# Minibinder mutations against a DUF2218 domain-containing protein

The target is a DUF2218 domain-containing protein from Alphaproteobacteria.

Target sequence: MGSTISKHVSEAIVRTEKAGRYLQQLSKHFGHKVPVQGDERQCHIGFPMGACTLEAEPGSNTLTLRLTAATAKDVGRLEEIVGGHLVRFAFREDLRVDWNSIGKA

Starting binder: MEEEEEEIEEYVSELIREFRGLSREELIIRFVASIQLVIYVRLARRGGSISAGDMSRILRTIERILKRMSKEDVLRLMRRFFREDMRAQ

Predicted structure:
Amino acid sequence: MGSTISKHVSEAIVRTEKAGRYLQQLSKHFGHKVPVQGDERQCHIGFPMGACTLEAEPGSNTLTLRLTAATAKDVGRLEEIVGGHLVRFAFREDLRVDWNSIGKA
Amino acid sequence: MEEEEEEIEEYVSELIREFRGLSREELIIRFVASIQLVIYVRLARRGGSISAGDMSRILRTIERILKRMSKEDVLRLMRRFFREDMRAQ
Repeated sequence: MGSTISKHVSEAIVRTEKAGRYLQQLSKHFGHKVPVQGDERQCHIGFPMGACTLEAEPGSNTLTLRLTAATAKDVGRLEEIVGGHLVRFAFREDLRVDWNSIGKA
Repeated sequence: MEEEEEEIEEYVSELIREFRGLSREELIIRFVASIQLVIYVRLARRGGSISAGDMSRILRTIERILKRMSKEDVLRLMRRFFREDMRAQ
């Protein structure tokens, strides 16, 4: 992750045995439209309104989603985009994405 | 220009090939997600916005239309959508 000035951070930790699969699916999907860098364990997604990192440590059964943006409005928009995509991709599971706003990182 | 169009068609064709392997249900889910992403990214780049409620209504309407289409018709629409979106980039 590169150094940036961010005013707002939001994080969600999602428990699923398919964490790695969702990271790869989300990474490929977002990469069609916005820059994505990373590998099967961690990726960084550069949206026009902010940034997202996805982490899926092997064996952890967790997908960690972290959002950063300059404003609360932009963080909220990213929560809708990223959380909405995860829930849609996980249509066979009943996943909940609970965002925790933690302010500046 | 001709080289750019060939690159677009190659990419879209490979993407559609992967989507063809999905169930009709999952295909529609992926397409709706793509539409949401494109709308939010375009709005952000142009300084526009849309309420979460309006976005939800748009996506539900699109999903309802897609659910009445055959898998092959959905794939044809997806191909056109991705092609046009890549040309606009």

Every structure here is a model, and every gain, loss or unchanged result is a computed estimate rather than a measurement.

## Helix 2 and the following loop

Q36A is predicted to leave the binder's hold on the target far looser than that of the baseline, the best design so far, which here is the starting binder. Gln36, on binder helix 2, lies against target His85 and hydrogen-bonds to it. Alanine is short and cannot form that bond. The mutant cannot be placed reliably on the target, which suggests that the glutamine is an anchor.

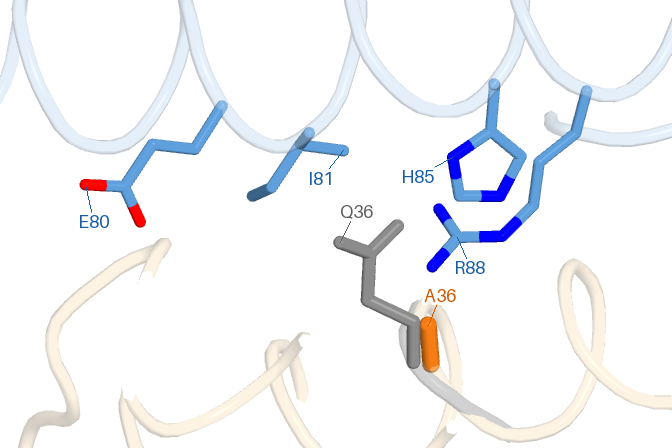
Q36A laid onto the baseline's pose near target Glu80, Ile81, His85 and Arg88, with the old side chain gray, the new one orange and target residues blue. Each close-up shows one of several predicted models, with close polar atoms joined by dashes; only those that persist from model to model count as bonds in the text.

The E26L mutant is expected to bind less avidly than the baseline. Both glutamate and leucine at this helix 2 position rest against target Phe91, so the more hydrophobic side chain finds no new partner. Binder Gln36 also stops lying against target His85, which may contribute. Glu26 stays.

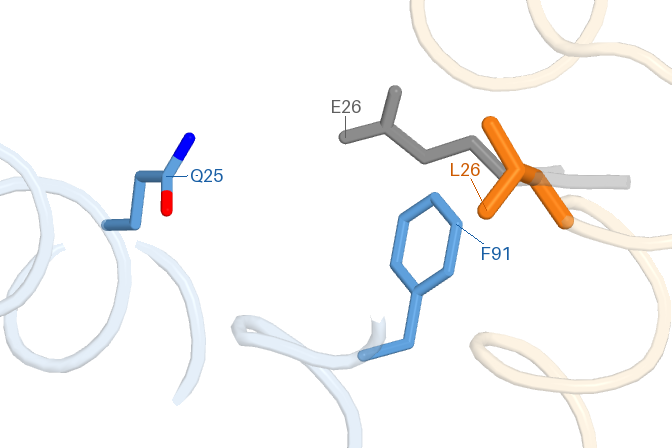
E26L with target Gln25 and Phe91.

The S49E mutant's affinity is estimated to be higher than the baseline's. Ser49, in the loop after binder helix 2, only grazes target Lys73 and Arg77. The longer, negative glutamate forms a salt bridge with Lys73, a plausible source of the gain. Binder Tyr11 and Glu18 also gain hydrogen bonds to target His32. S49E joins the baseline.

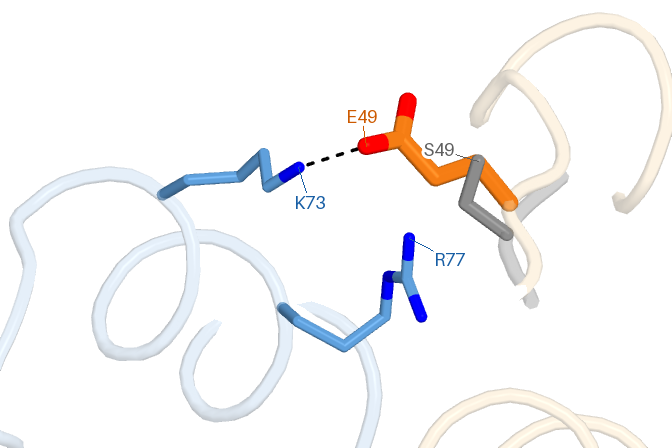
S49E with target Lys73 and Arg77.

With E26W/V32I, predicted binding deteriorates. In this baseline, binder Glu26 just brushes target Gln25, whereas tryptophan settles against target Arg88 and Phe91. Nearby on helix 2, isoleucine fails to keep even Val32's light touch on Arg88, and binder Glu18 loses its hydrogen bond to target His32. Neither mutation can be blamed alone, and both are dropped.

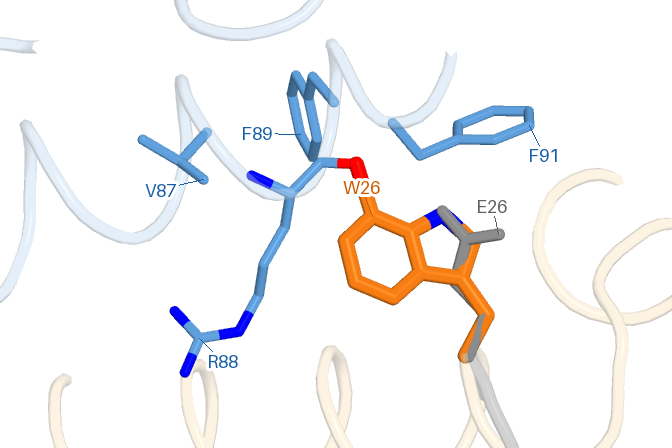
E26W with target Val87, Arg88, Phe89 and Phe91, the baseline binder laid onto the mutant's pose.

The short version for Y40E: better predicted binding. Tyr40, on binder helix 2, lies across target Arg77, Glu80 and Ile81 and hydrogen-bonds to Glu80. Glutamate keeps only the Ile81 contact. Binder Leu37 and Ala44 now meet target His29 and Pro48, respectively, though some hydrogen bonds elsewhere disappear. An acid may suit the neighborhood of Arg77, but the contacts do not clearly explain the gain. Y40E is carried forward.

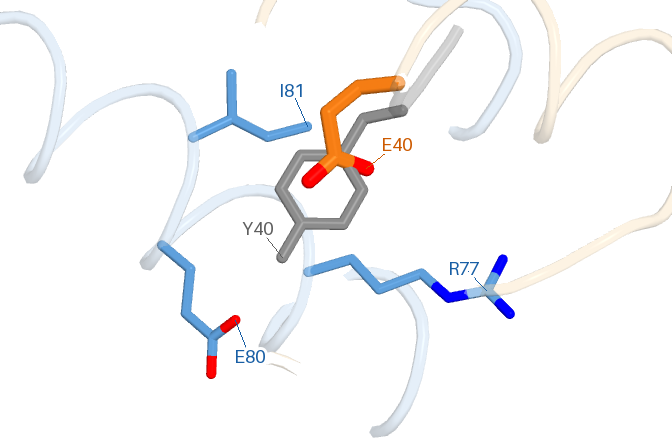
Y40E with target Arg77, Glu80 and Ile81.

## Helix 1 and the region around the loop

Y11Q/E40L leaves the modelled hold on the target much looser than the baseline's. Tyr11, on binder helix 1, stacks against target His32 and hydrogen-bonds to it, while glutamine makes no lasting contact. Leucine at binder position 40 meets target Ile81 as glutamate does, but lacks the charge. Losing the ring, the charge or both could be responsible. The pair is discarded.

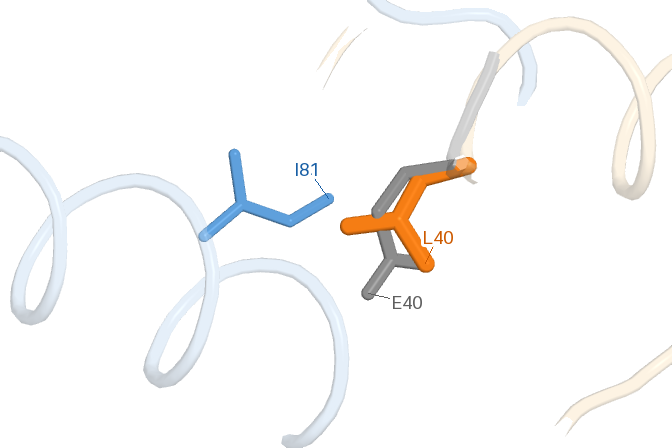
E40L with target Ile81.

The S51G mutant is expected to bind about as well as the baseline. Neither serine nor glycine at this binder loop position engages the target consistently, so removing the side chain appears to cost little. The baseline keeps Ser51.

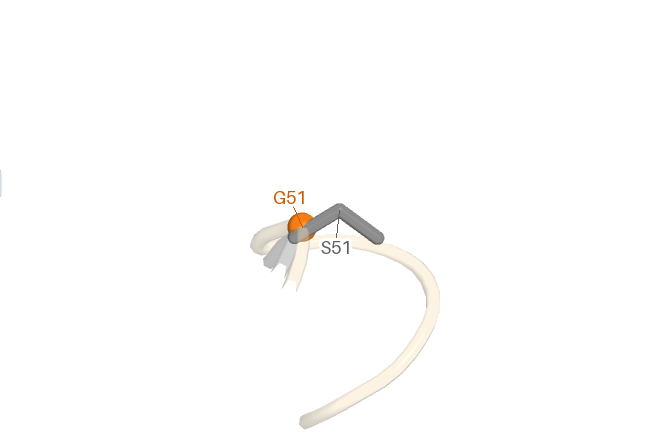
S51G, with no target residue near enough to draw.

For the reversion E49S, estimated affinity is close to the baseline's. The binder's salt bridge to target Lys73 gives way to a glancing contact, and binder Glu25 leaves target Phe91. Although Glu49 helped earlier, it seems dispensable now that the binder has Glu40. With no gain from reverting, Glu49 remains.

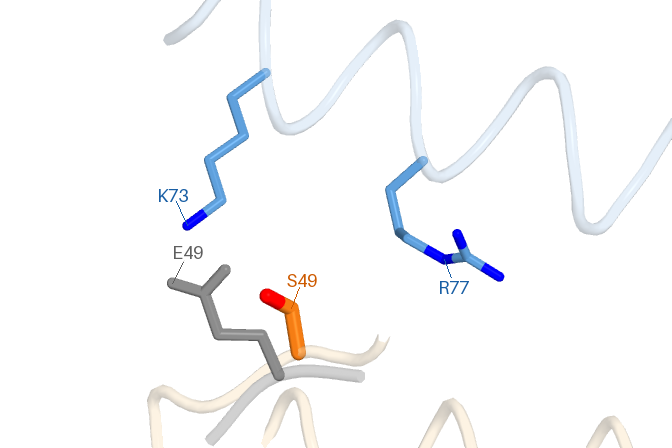
E49S with target Lys73 and Arg77.

With E18Q, predicted binding deteriorates sharply. Glu18, on binder helix 1, forms a salt bridge with target Lys28. Glutamine has nearly the same shape but no charge, and the model no longer finds a dependable binding arrangement. The charge itself therefore seems to matter, and Glu18 is retained.

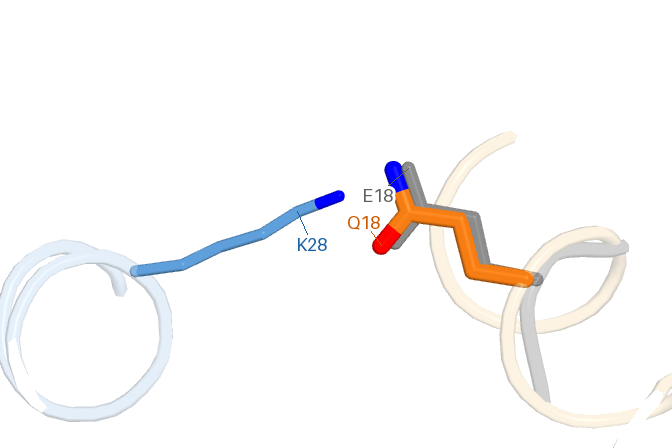
E18Q laid onto the baseline's pose, with target Lys28.

## Around target His85, Lys33 and His29

In brief, A33N is predicted to bind better than the baseline. Ala33, on binder helix 2, only skims target His29, His85, Arg88 and Phe89. Asparagine fits against the last three and hydrogen-bonds to His85, including its backbone, and to Arg88. Binder Gln36 gains hydrogen bonds to target His85 and the Glu80 backbone, and binder Ile29 reaches target Phe89. The amide appears to fill spare room while satisfying polar groups around it. A33N enters the baseline.

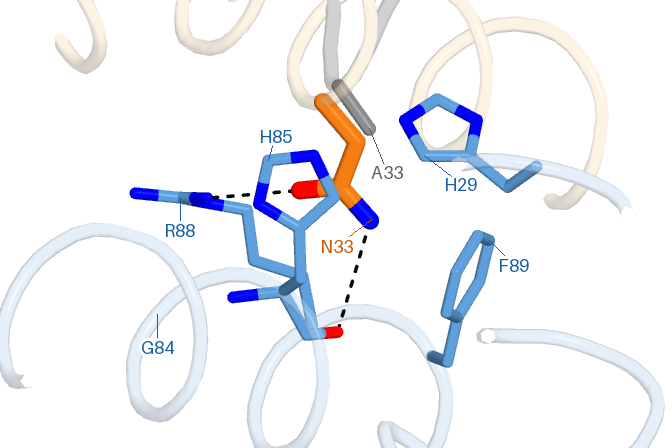
A33N with target His29, Gly84, His85, Arg88 and Phe89.

D85N is expected to loosen the binder's hold greatly. Asp85, on binder helix 4, forms a salt bridge with target Lys33, which the neutral asparagine hardly reaches. Binder Arg42 and Arg45 lie near that lysine, so the aspartate may also offset a cluster of positive charge. Asp85 stays.

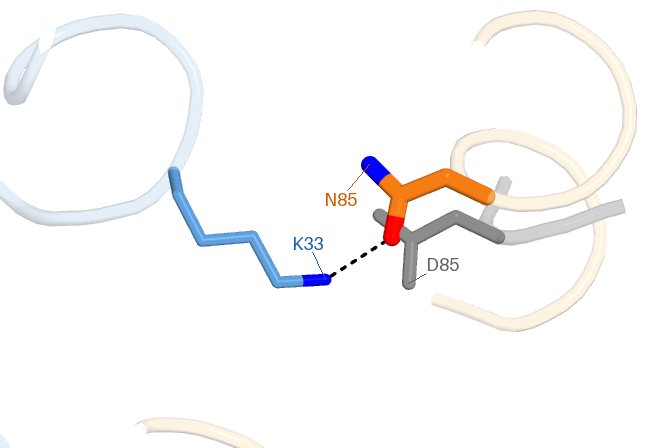
D85N with target Lys33.

The L15N/S34Q mutant is predicted to bind far less avidly than the baseline. On binder helix 1, Leu15's nonpolar contact with target His32 becomes a hydrogen bond. On helix 2, Ser34 scarcely meets target His29, while glutamine lies against it and hydrogen-bonds to it. Binder Val41 loses contact with target Lys33 as Val38 gains it. The new bonds may not repay the cost of shielding polar groups from water, but the two mutations' effects cannot be separated. Neither is kept.

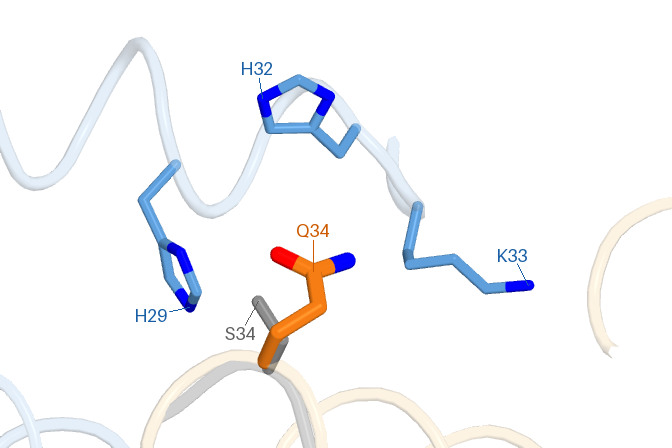
S34Q with target His29, His32 and Lys33.

## The loop and its neighboring helices

Tested on the baseline that includes Asn33, E49S has an estimated affinity close to that baseline's. Binder Glu49 lies along target Lys73 and forms a salt bridge with it, and serine substitutes a hydrogen bond to the same lysine. Either polar contact appears adequate. The baseline is unchanged.

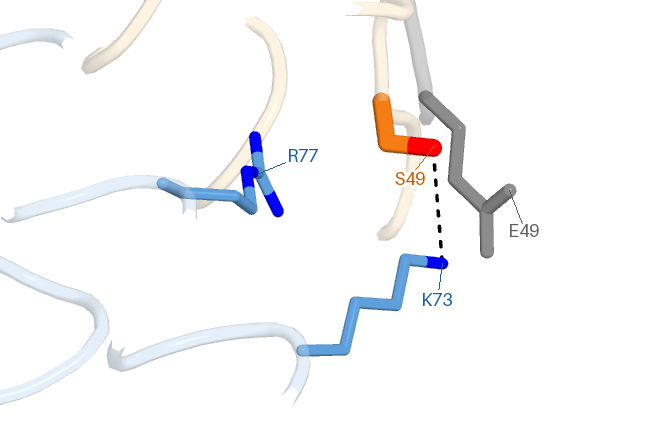
E49S with target Lys73 and Arg77.

With R24H, predicted binding holds steady. This position on binder helix 2 has no persistent partner on the target as either arginine or histidine, which probably explains the tolerance. The mutation is not adopted.

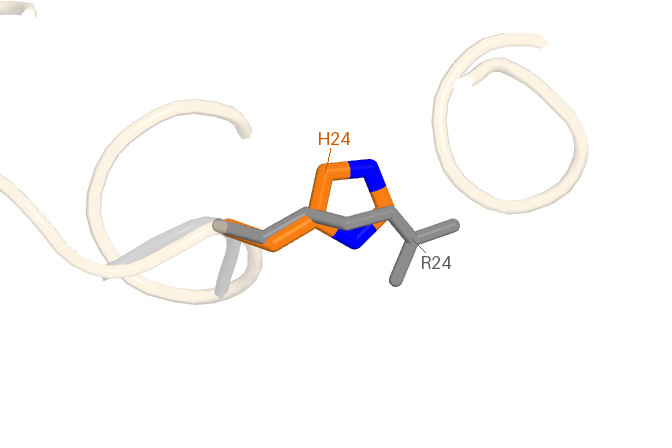
R24H, with no target residue within drawing range.

The short version for I62L: no change expected. This swap on binder helix 3 preserves size and hydrophobicity, and neither side chain has a regular contact with the target. Ile62 remains.

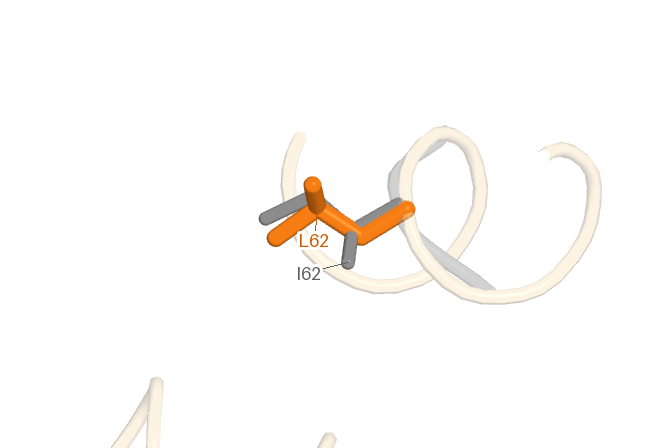
I62L, with no target residue close enough to show.

## Near target His29 and Phe89

R30Q/E49S leaves the predicted hold tighter than the baseline's. Glutamine on binder helix 2 preserves Arg30's contact with target Phe89 and adds a hydrogen bond to target His29, which binder Leu37 now also touches. Binder Ser49 replaces the salt bridge to target Lys73 with a hydrogen bond and rests against target Arg77. Since E49S alone is neutral on this same baseline, R30Q probably drives the gain, although it may depend on the serine. Both are carried forward.

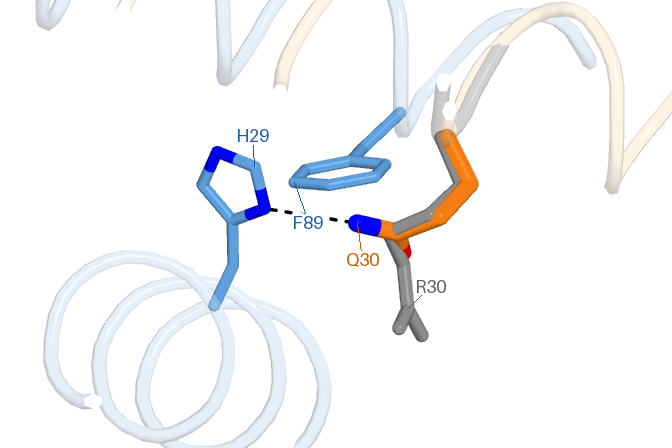
R30Q with target His29 and Phe89.

The Y11V/N33S mutant is expected to bind less avidly than the baseline. Valine loses binder Tyr11's hydrogen bond to the backbone of target His32. At binder position 33, serine still hydrogen-bonds to target His85 and Arg88, but loses asparagine's bond to the His85 backbone and its close fit against Arg88. Binder Gln36 also loses its bonds to target Glu80 and His85. Either shortened side chain could be responsible, and both mutations are dropped.

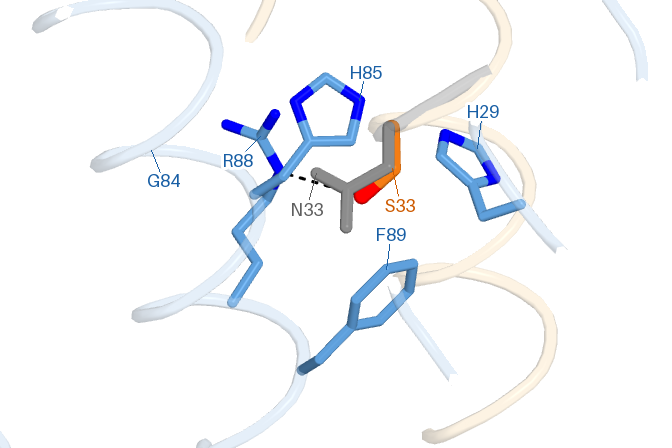
N33S with target His29, Gly84, His85, Arg88 and Phe89.

## The resulting complex

The best design overall is the R30Q/E49S mutant. Position 49 is back to serine, so it differs from the starting binder by R30Q/A33N/Y40E, all on helix 2. It is predicted to bind far better than the starting binder, and its interface is modelled with confidence.

Final binder: MEEEEEEIEEYVSELIREFRGLSREELIIQFVNSIQLVIEVRLARRGGSISAGDMSRILRTIERILKRMSKEDVLRLMRRFFREDMRAQ

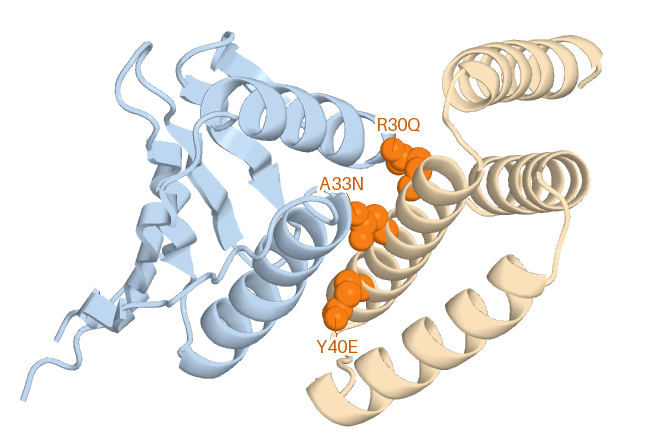
The whole final complex, with the target pale blue, the binder pale orange and side chains that differ from the start as orange spheres.

## What the target wants from a binder

The predictions favor a helix that presents amides to the target's His85 and His29 region. Binder Gln36 and Asn33 hydrogen-bond to target His85 and Arg88, and alanine does worse at either position. Binder Gln30 adds a bond to target His29. Nonpolar contacts flank this network, with binder Ile29 against target Phe89 and Phe91, and binder Leu37 and Val41 near target Phe30 and Pro48, respectively, though these three positions are untested.

The models also favor acids opposite the target's basic residues: binder Glu18 for Lys28 and binder Asp85 for Lys33. Binder Glu40 is preferred over tyrosine and pairs with target Arg77 in the final complex. Once Glu40 is present, binder position 49 accepts serine or glutamate. Beside target His32, binder Tyr11 and Leu15 are best left in place, although the evidence comes only from double mutants.

The changes to avoid, according to the predictions, are neutralizing binder Glu18 or Asp85, trimming Gln36, and replacing Glu26 with a hydrophobic residue to court target Phe91. The substitutions tried at binder positions 24, 51 and 62, which lack regular target contacts, make little predicted difference.